# Ranking nanobody variants against a bacterial DUF1428 protein

The target was a bacterial DUF1428 domain-containing protein.

Target sequence: MAKYVDGFVLVVPNDKTEEYKKMAELGRDTWMKHGALEYYETRGDDLVPQDMGGVSARSFTEMAGATAEDNVWFSFIFFQSKEHRDAVNAKVMEEMNQQMAEQEGMPMPFDMKKMAYGGFQVEVDG

Starting nanobody, numbered sequentially along the chain: DVQLVESGGGLVQAGGSLRLSCAASGFTDIIIMIYWGRQAPGKGREWVSGIFIFNGLAAYASSVKGRFTISRDNAKNTLYLQMNNLKPEDTALYYCARLAVDEDNRLITYWGQGTQVTVSS

Co-folded model of the target and the binder:
């Protein structure tokens, strides 16, 4: 049972969706290889909050700094615990460093300046 | 100018310790990872230990886990590698590096020139 989640918010240009998906598939393979429990890459679909009498929630689009020419991805990696997550991420970091060195000079299919990342403790599950 | 300057190498007996430093200056790029690598004579480069900037997570190659400790001092913009229980097979040129993203959103790696560590038996 997963008790810990790493989350990512990414801004991907609309014309880079397929390129990002290929990178995401490599990420999935790498994290799962090293013991992540589940891996999801989710693309924004219904992100416009409804107007509730002049009051509305902040959108994911606004929070991420996305424009009409890009989209927000909200991605998740599940782990048994924070300790498990730290161990898996250490092995992934080692492998990714080699992979990224082979990619020197390549443009990233998402905006690194707008990426958000963090770890979340599962407090309620179902 | 971007610079990575390593120091702290030298000759040490097996079982001994050394502490390497890497002072960084001139960086304006977004840094993804800062790390130590090494290259023994006649061999390829080996990744030793690194810190992912966004979460501060340290990782180690299996050959050094439990013996080496990476750390950083953000105020001094300096990366450290504490090396304990050194073995002759740890003999190598040790260099620091930074994986970054430049202003054109492209991956780039910056390298230091390295500091020699020699472990005698």
């Amino acid at each position: 049972m997963a008790k810990y989640v790493d989350g990512f918010v990414l801004v991907v240009p609309n014309d880079k969706t397929e390129e990002y998906k290929k990178m995401a598939e490599l990420g999935r393979d790498t994290w799962m290889k090293h013991g992540a429990l589940e891996y999801y890459e989710t693309r924004g679909d219904d992100l416009v909050p409804q107007d509730m009498g002049g009051v509305s929630a902040r959108s994911f689009t606004e929070m991420a700094g996305a424009t009409a020419e890009d989209n927000v991805w909200f991605s998740f990696i599940f782990f048994q615990s924070k300790e498990h997550r730290d161990a898996v991420n250490a092995k992934v970091m080692e492998e990714m460093n080699q992979q990224m060195a082979e990619q020197e000079g390549m443009p990233m299919p998402f905006d690194m300046k707008k990426m958000a990342y963090g770890g979340f403790q599962v407090e309620v599950d179902g | 100018d971007v610079q990575l300057v390593e120091s702290g190498g030298g000759l040490v007996q097996a079982g001994g310790s050394l502490r390497l430093s890497c002072a960084a200056s001139g960086f304006t790029d977004i840094i993804i990872m800062i790390y130590w690598g090494r290259q023994a004579p006649g061999k390829g480069r080996e990744w030793v230990s690194g810190i992912f900037i966004f979460n501060g997570l340290a990782a180690y190659a299996s050959s050094v886990k439990g013996r080496f400790t990476i750390s950083r001092d953000n105020a001094k913009n300096t990366l450290y590698l504490q090396m304990n229980n050194l073995k002759p097979e740890d003999t190598a040129l040790y260099y620091c590096a930074r994986l970054a993203v430049d202003e054109d959103n492209r991956l780039i790696t910056y390298w230091g020139q390295g500091t020699q560590v020699t472990v005698s038996s």

All structures and changes in binding described here were computed, not measured.

## 1. Leu57Ile

Leu57Ile, in the binder's CDR2, was predicted to be harmless but no improvement, so the starting design remained the current lead. Leucine lay against the target's helical Asp86 and Asn89, whereas isoleucine met Asn89 and Met93. Binder Ala59 lost Met93, suggesting that contacts were merely redistributed.

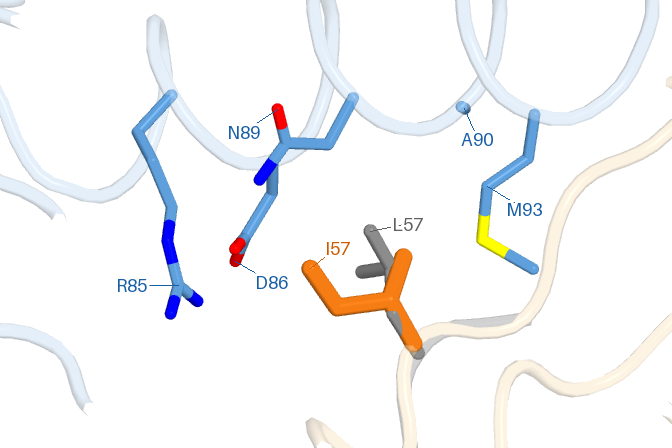
Leu57Ile, with the old side chain gray, the new one orange, and target residues including Asp86, Asn89 and Met93 blue. Dashes in these pictures mark polar contacts in a single prediction; the text follows the consensus of the predictions, so the two can differ.

## 2. Phe54Tyr and Ala59Lys

Together, the CDR2 mutations Phe54Tyr and Ala59Lys gave a large predicted loss. Phe54 had touched target Met112, Met115 and Tyr117, while Ala59 sat against target Ala90 and Met93. The variant could not be placed reliably, so its contacts were unknown. Lysine may have crowded the helix, but neither mutation was tried alone.

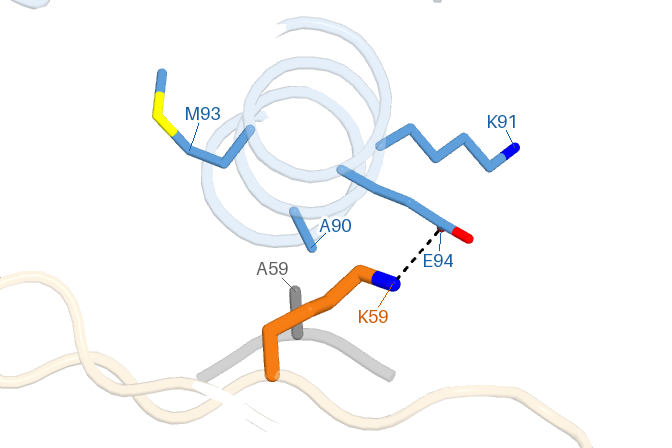
Ala59Lys beside target Ala90, Met93 and Glu94.

## 3. Thr109Lys

Thr109Lys, in CDR3, ranked about level with the current lead and was not kept. Lysine preserved the backbone hydrogen bond to target Glu104 and exchanged threonine's side-chain bond to that residue for one to target Asn97, apparently an even trade.

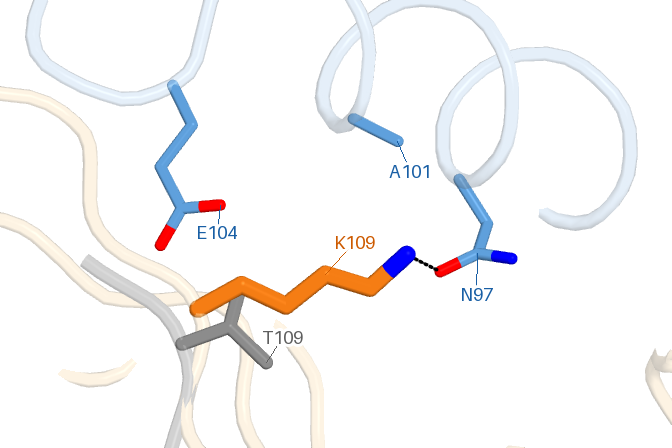
Thr109Lys with target Asn97, Ala101 and Glu104.

## 4. Asn105Leu

The CDR3 mutation Asn105Leu was predicted to be harmful. Main-chain pairing with target Met108 survived, but leucine could not replace the amide's hydrogen bonds to the backbone of target Met108 and Phe110. Binder Arg106 also lost target Pro107. These losses probably outweighed new contacts from framework Trp47 to target Asn97 and Gln98.

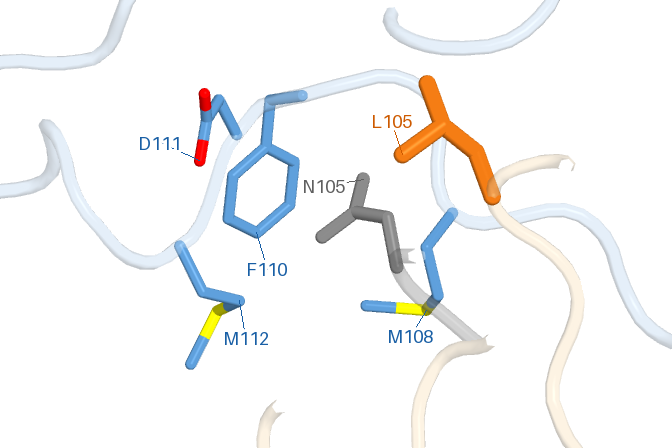
Asn105Leu near target Met108, Phe110 and Met112.

## 5. Leu57Thr and Ile108Pro

The variant combining Leu57Thr in CDR2 with Ile108Pro in CDR3 ranked lower. The shorter, more polar threonine gave up target Asp86 and Asn89 and found no stable partner. Binder position 108 stayed peripheral, although its neighbours Asn105 and Leu107 gained contacts with target Met112. Either lost helix packing or proline's backbone constraint could have been responsible.

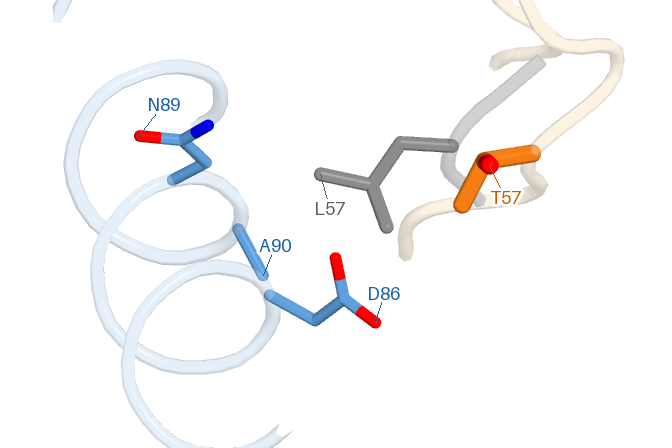
Leu57Thr opposite target Asp86, Asn89 and Ala90.

## 6. Asn105Met and Arg106Asn

Changing adjacent CDR3 residues, Asn105Met and Arg106Asn, brought a predicted loss. Methionine reached target Asp111 but lacked asparagine's side-chain bonds to the target backbone. Arg106 had lain along target Gly105, Met106 and Pro107, hydrogen bonding to the Gly105 backbone, whereas asparagine only grazed that stretch. Both mutations plausibly loosened the modelled hold on this loop.

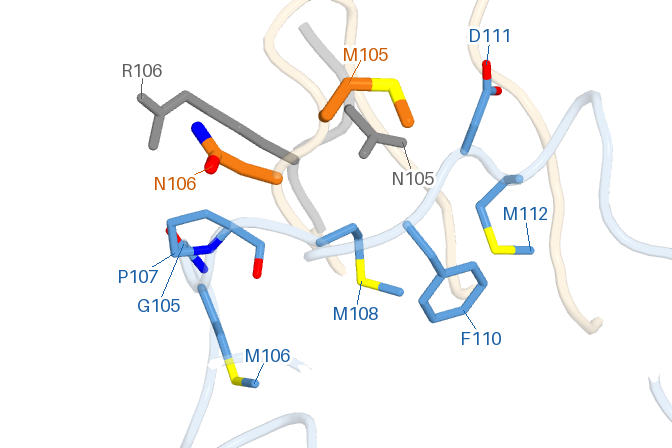
Asn105Met and Arg106Asn with target residues including Gly105, Pro107, Met108 and Asp111.

## 7. Leu57Ile and Ala58Lys

Leu57Ile with Ala58Lys, both in CDR2, gave a large predicted gain, and this variant became the current lead. Ile57 retained leucine's target partners, Asp86 and Asn89, and added Arg85 and Ala90. Binder Phe52 picked up target Asn89 and Met96.

Leu57Ile alone had been neutral, so Ala58Lys made the difference, at least alongside Ile57. Yet alanine had only brushed target Ala90, and lysine only brushed Ala90 and Met93. Its effect may have been indirect, changing how CDR2 settled against the helix.

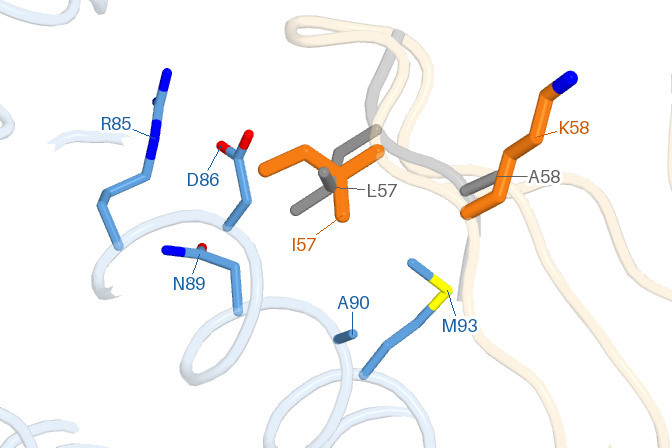
Leu57Ile and Ala58Lys beside target Arg85, Asp86, Asn89, Ala90 and Met93.

## 8. Phe52Asn

Phe52Asn, also in CDR2, was predicted to be advantageous and joined Ile57 and Lys58 in the current lead. The phenyl ring had rested against target Asn89, Met93 and Met96, while asparagine hardly reached Met93. The contacts did not explain the gain, though removing bulk might have eased a tight fit.

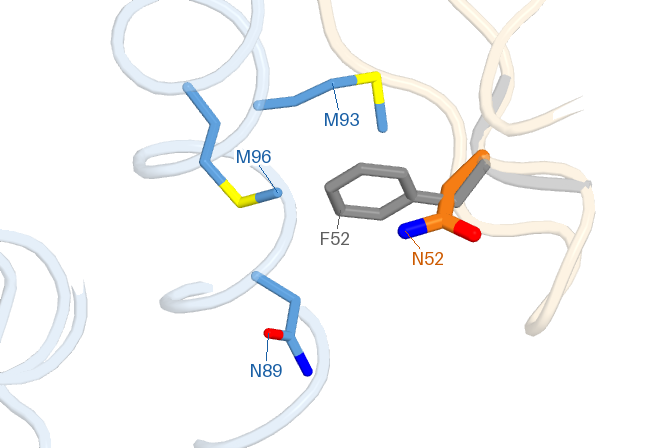
Phe52Asn facing target Asn89, Met93 and Met96.

## 9. Phe54Ile

With Phe54Ile in CDR2, the design ranked lower. Both side chains contacted target Met115 and Tyr117, and the new residue even added a backbone hydrogen bond to Tyr117. The list of partners thus offered no explanation, but a flat aromatic ring may suit methionine and tyrosine better than a branched chain does.

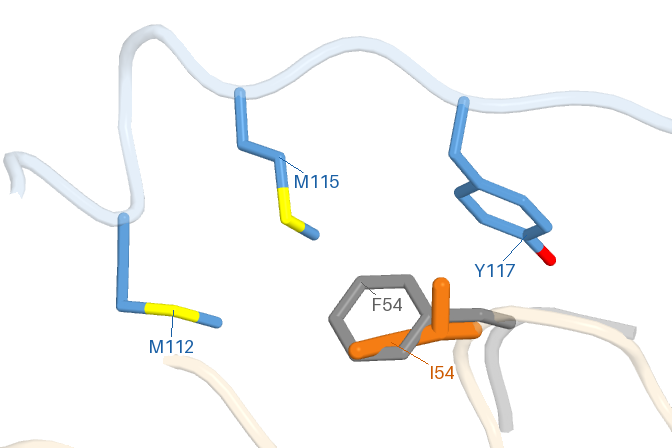
Phe54Ile among target Met112, Met115 and Tyr117.

## 10. Asn52Ile

Asn52Ile was predicted to be very damaging. Isoleucine turned this CDR2 position's faint contact with target Met93 into direct packing. Since asparagine outranked both phenylalanine and isoleucine, the site seemed to prefer a small polar residue to extra hydrophobic contact.

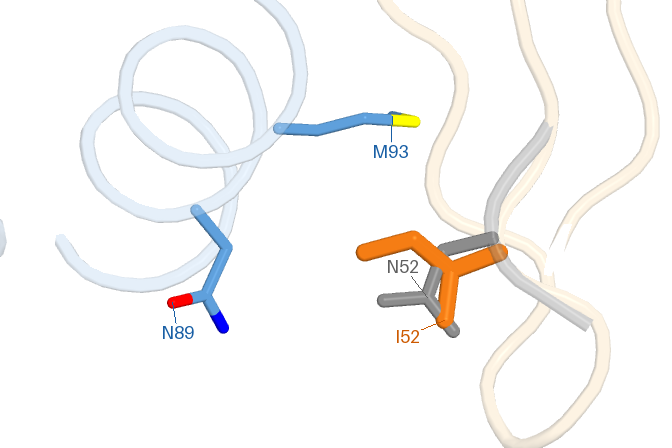
Asn52Ile next to target Asn89 and Met93.

## 11. Met33Tyr and Thr109Lys

Met33Tyr in CDR1 and Thr109Lys in CDR3 were predicted to be tolerated together, leaving the current lead unchanged. Tyrosine kept methionine's contacts with target Met93 and Asn97 and added Met96. Lysine touched target Ala101 but lost the side-chain bond to Glu104, and binder Trp47 lost target Asn97. The changes may have cancelled out.

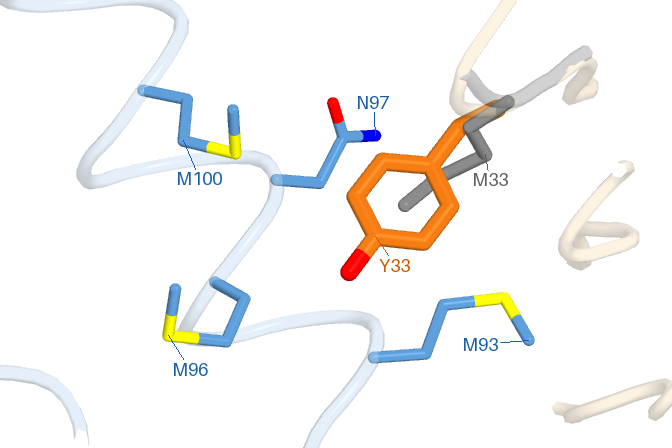
Met33Tyr with target Met93, Met96, Asn97 and Met100.

## 12. Ile32Leu and Asn55Ser

A predicted loss followed from Ile32Leu in CDR1 plus Asn55Ser in CDR2. Leucine largely gave up isoleucine's contact with target Met112. Asn55 had leaned on target Tyr117 and hydrogen bonded to it, whereas the shorter serine only skimmed Tyr117 and Arg85. Either could have accounted for the result.

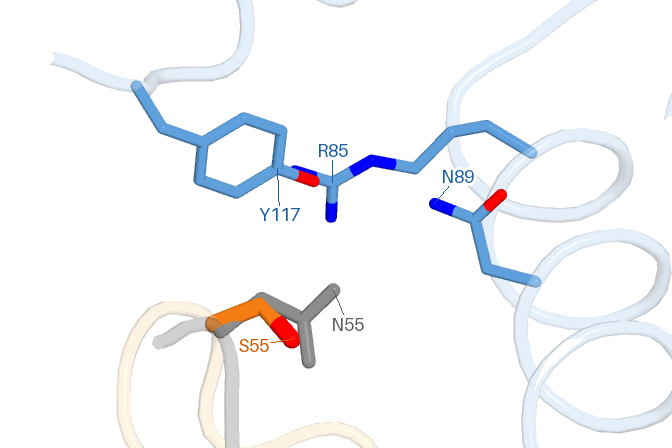
Asn55Ser near target Arg85, Asn89 and Tyr117.

## 13. Ala59Met

Ala59Met, in CDR2, ranked far lower. Methionine met the same target residues as alanine, Ala90 and Met93, but binder Trp47, Ile57 and Val101 lost target Met93, Asn89 and Met108, respectively. A long side chain probably wedged the surfaces apart, which would also fit the earlier variant containing Ala59Lys.

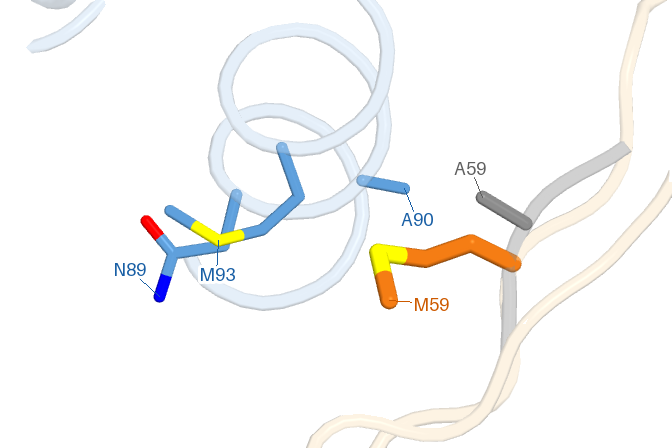
Ala59Met against target Asn89, Ala90 and Met93.

## 14. Asn105Ile

In CDR3, Asn105Ile produced a large predicted loss. Isoleucine kept the main-chain bond to target Met108 and nestled against it, but forfeited the amide's bonds to the backbone of target Met108, Phe110 and Met112. Binder Leu107 also lost target Met100. Every variant with a hydrophobic residue here ranked lower, suggesting that this stretch of backbone needed a polar partner.

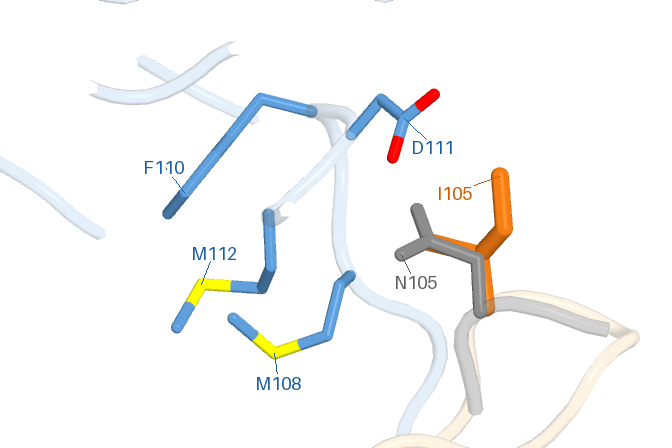
Asn105Ile beside target Met108, Phe110, Asp111 and Met112.

## 15. Ile108Leu

Ile108Leu was predicted to be harmless, but brought no gain and was not carried forward. This CDR3 position grazed target Glu104 before, and Glu104 and Gly105 afterwards, so a conservative swap probably had little to disturb.

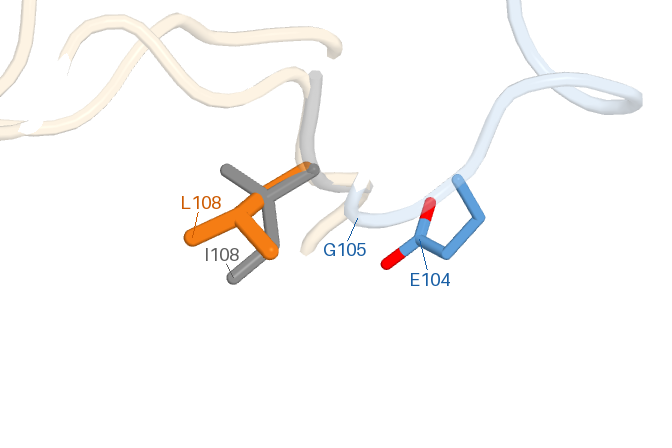
Ile108Leu near target Glu104 and Gly105.

## 16. Ile30Asp and Ile57His

Pairing Ile30Asp in CDR1 with Ile57His in CDR2 was predicted to be very harmful. Ile30 had contacted target Met112 and Lys113, and Ile57 had covered target Arg85, Asp86, Asn89 and Ala90. No trustworthy arrangement of the complex emerged. Both mutations made hydrophobic contact residues more polar, a plausible cause, but their effects could not be separated.

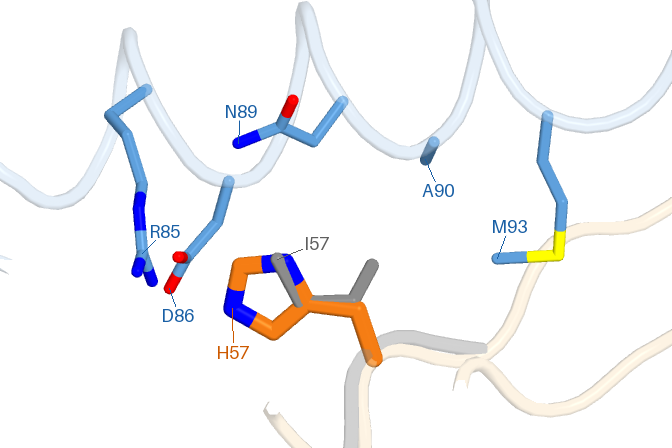
Ile57His, with the variant overlaid on the earlier design's pose, near target Arg85, Asp86, Asn89 and Ala90.

## 17. Ile51Met

The CDR2 variant Ile51Met ranked lower. Neither side chain made more than glancing contact with target Met93. However, binder Tyr35 lost target Asn97 and binder Trp47 lost Met93, so methionine may have shifted neighbouring residues within the nanobody.

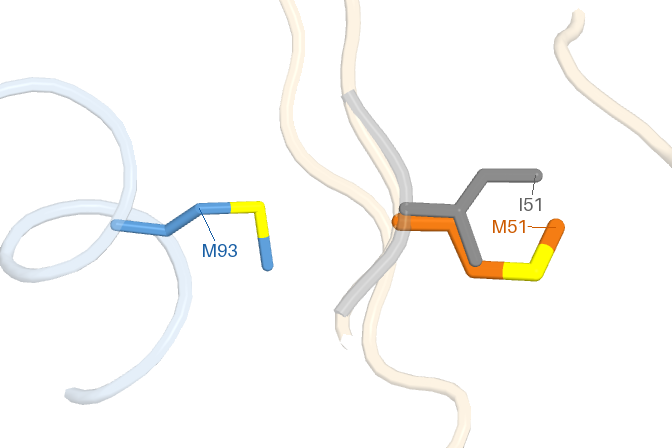
Ile51Met with target Met93.

## The best design and what the predictions favor

Variant 8, carrying Phe52Asn, Leu57Ile and Ala58Lys, was the best overall. It ranked far higher than the start, and its interface was predicted with confidence.

Final sequence: DVQLVESGGGLVQAGGSLRLSCAASGFTDIIIMIYWGRQAPGKGREWVSGINIFNGIKAYASSVKGRFTISRDNAKNTLYLQMNNLKPEDTALYYCARLAVDEDNRLITYWGQGTQVTVSS

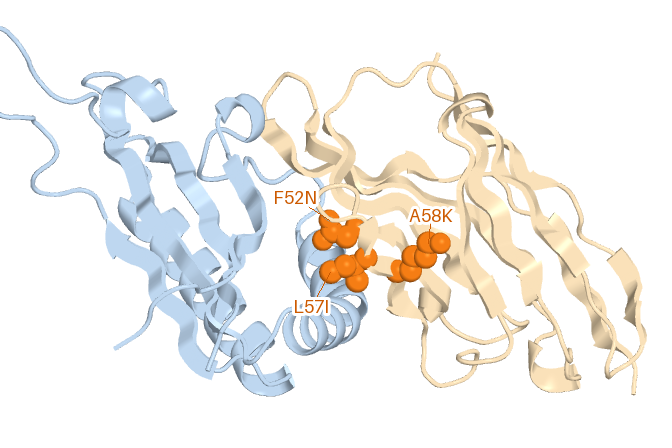
The final complex, with the target pale blue, the binder pale orange, and the Phe52Asn, Leu57Ile and Ala58Lys side chains as orange spheres.

Along the target's helical face from Arg85 to Asn97, the predictions favor a close, uncrowded CDR2: hydrophobic Ile57 paired with Lys58, tiny Ala59, and small, polar Asn52. Binder Met33, Tyr35 and Trp47 complete that face. Around target Met112, Met115 and Tyr117, they favor aromatic Phe54 and, on evidence from paired mutations only, aliphatic Ile30 and Ile32 and hydrogen-bonding Asn55.

At the target loop beginning at Glu104, the predictions favor CDR3 hydrogen bonds to the backbone, especially from the amide of binder Asn105, with Arg106 and Leu107 alongside. Binder positions 108 and 109 appear more forgiving, accepting leucine and lysine, respectively. The binder changes to avoid are long side chains at 59, hydrophobic ones at 52 or 105, isoleucine at 54, methionine at 51 and, less certainly, polar residues at 30 or 57.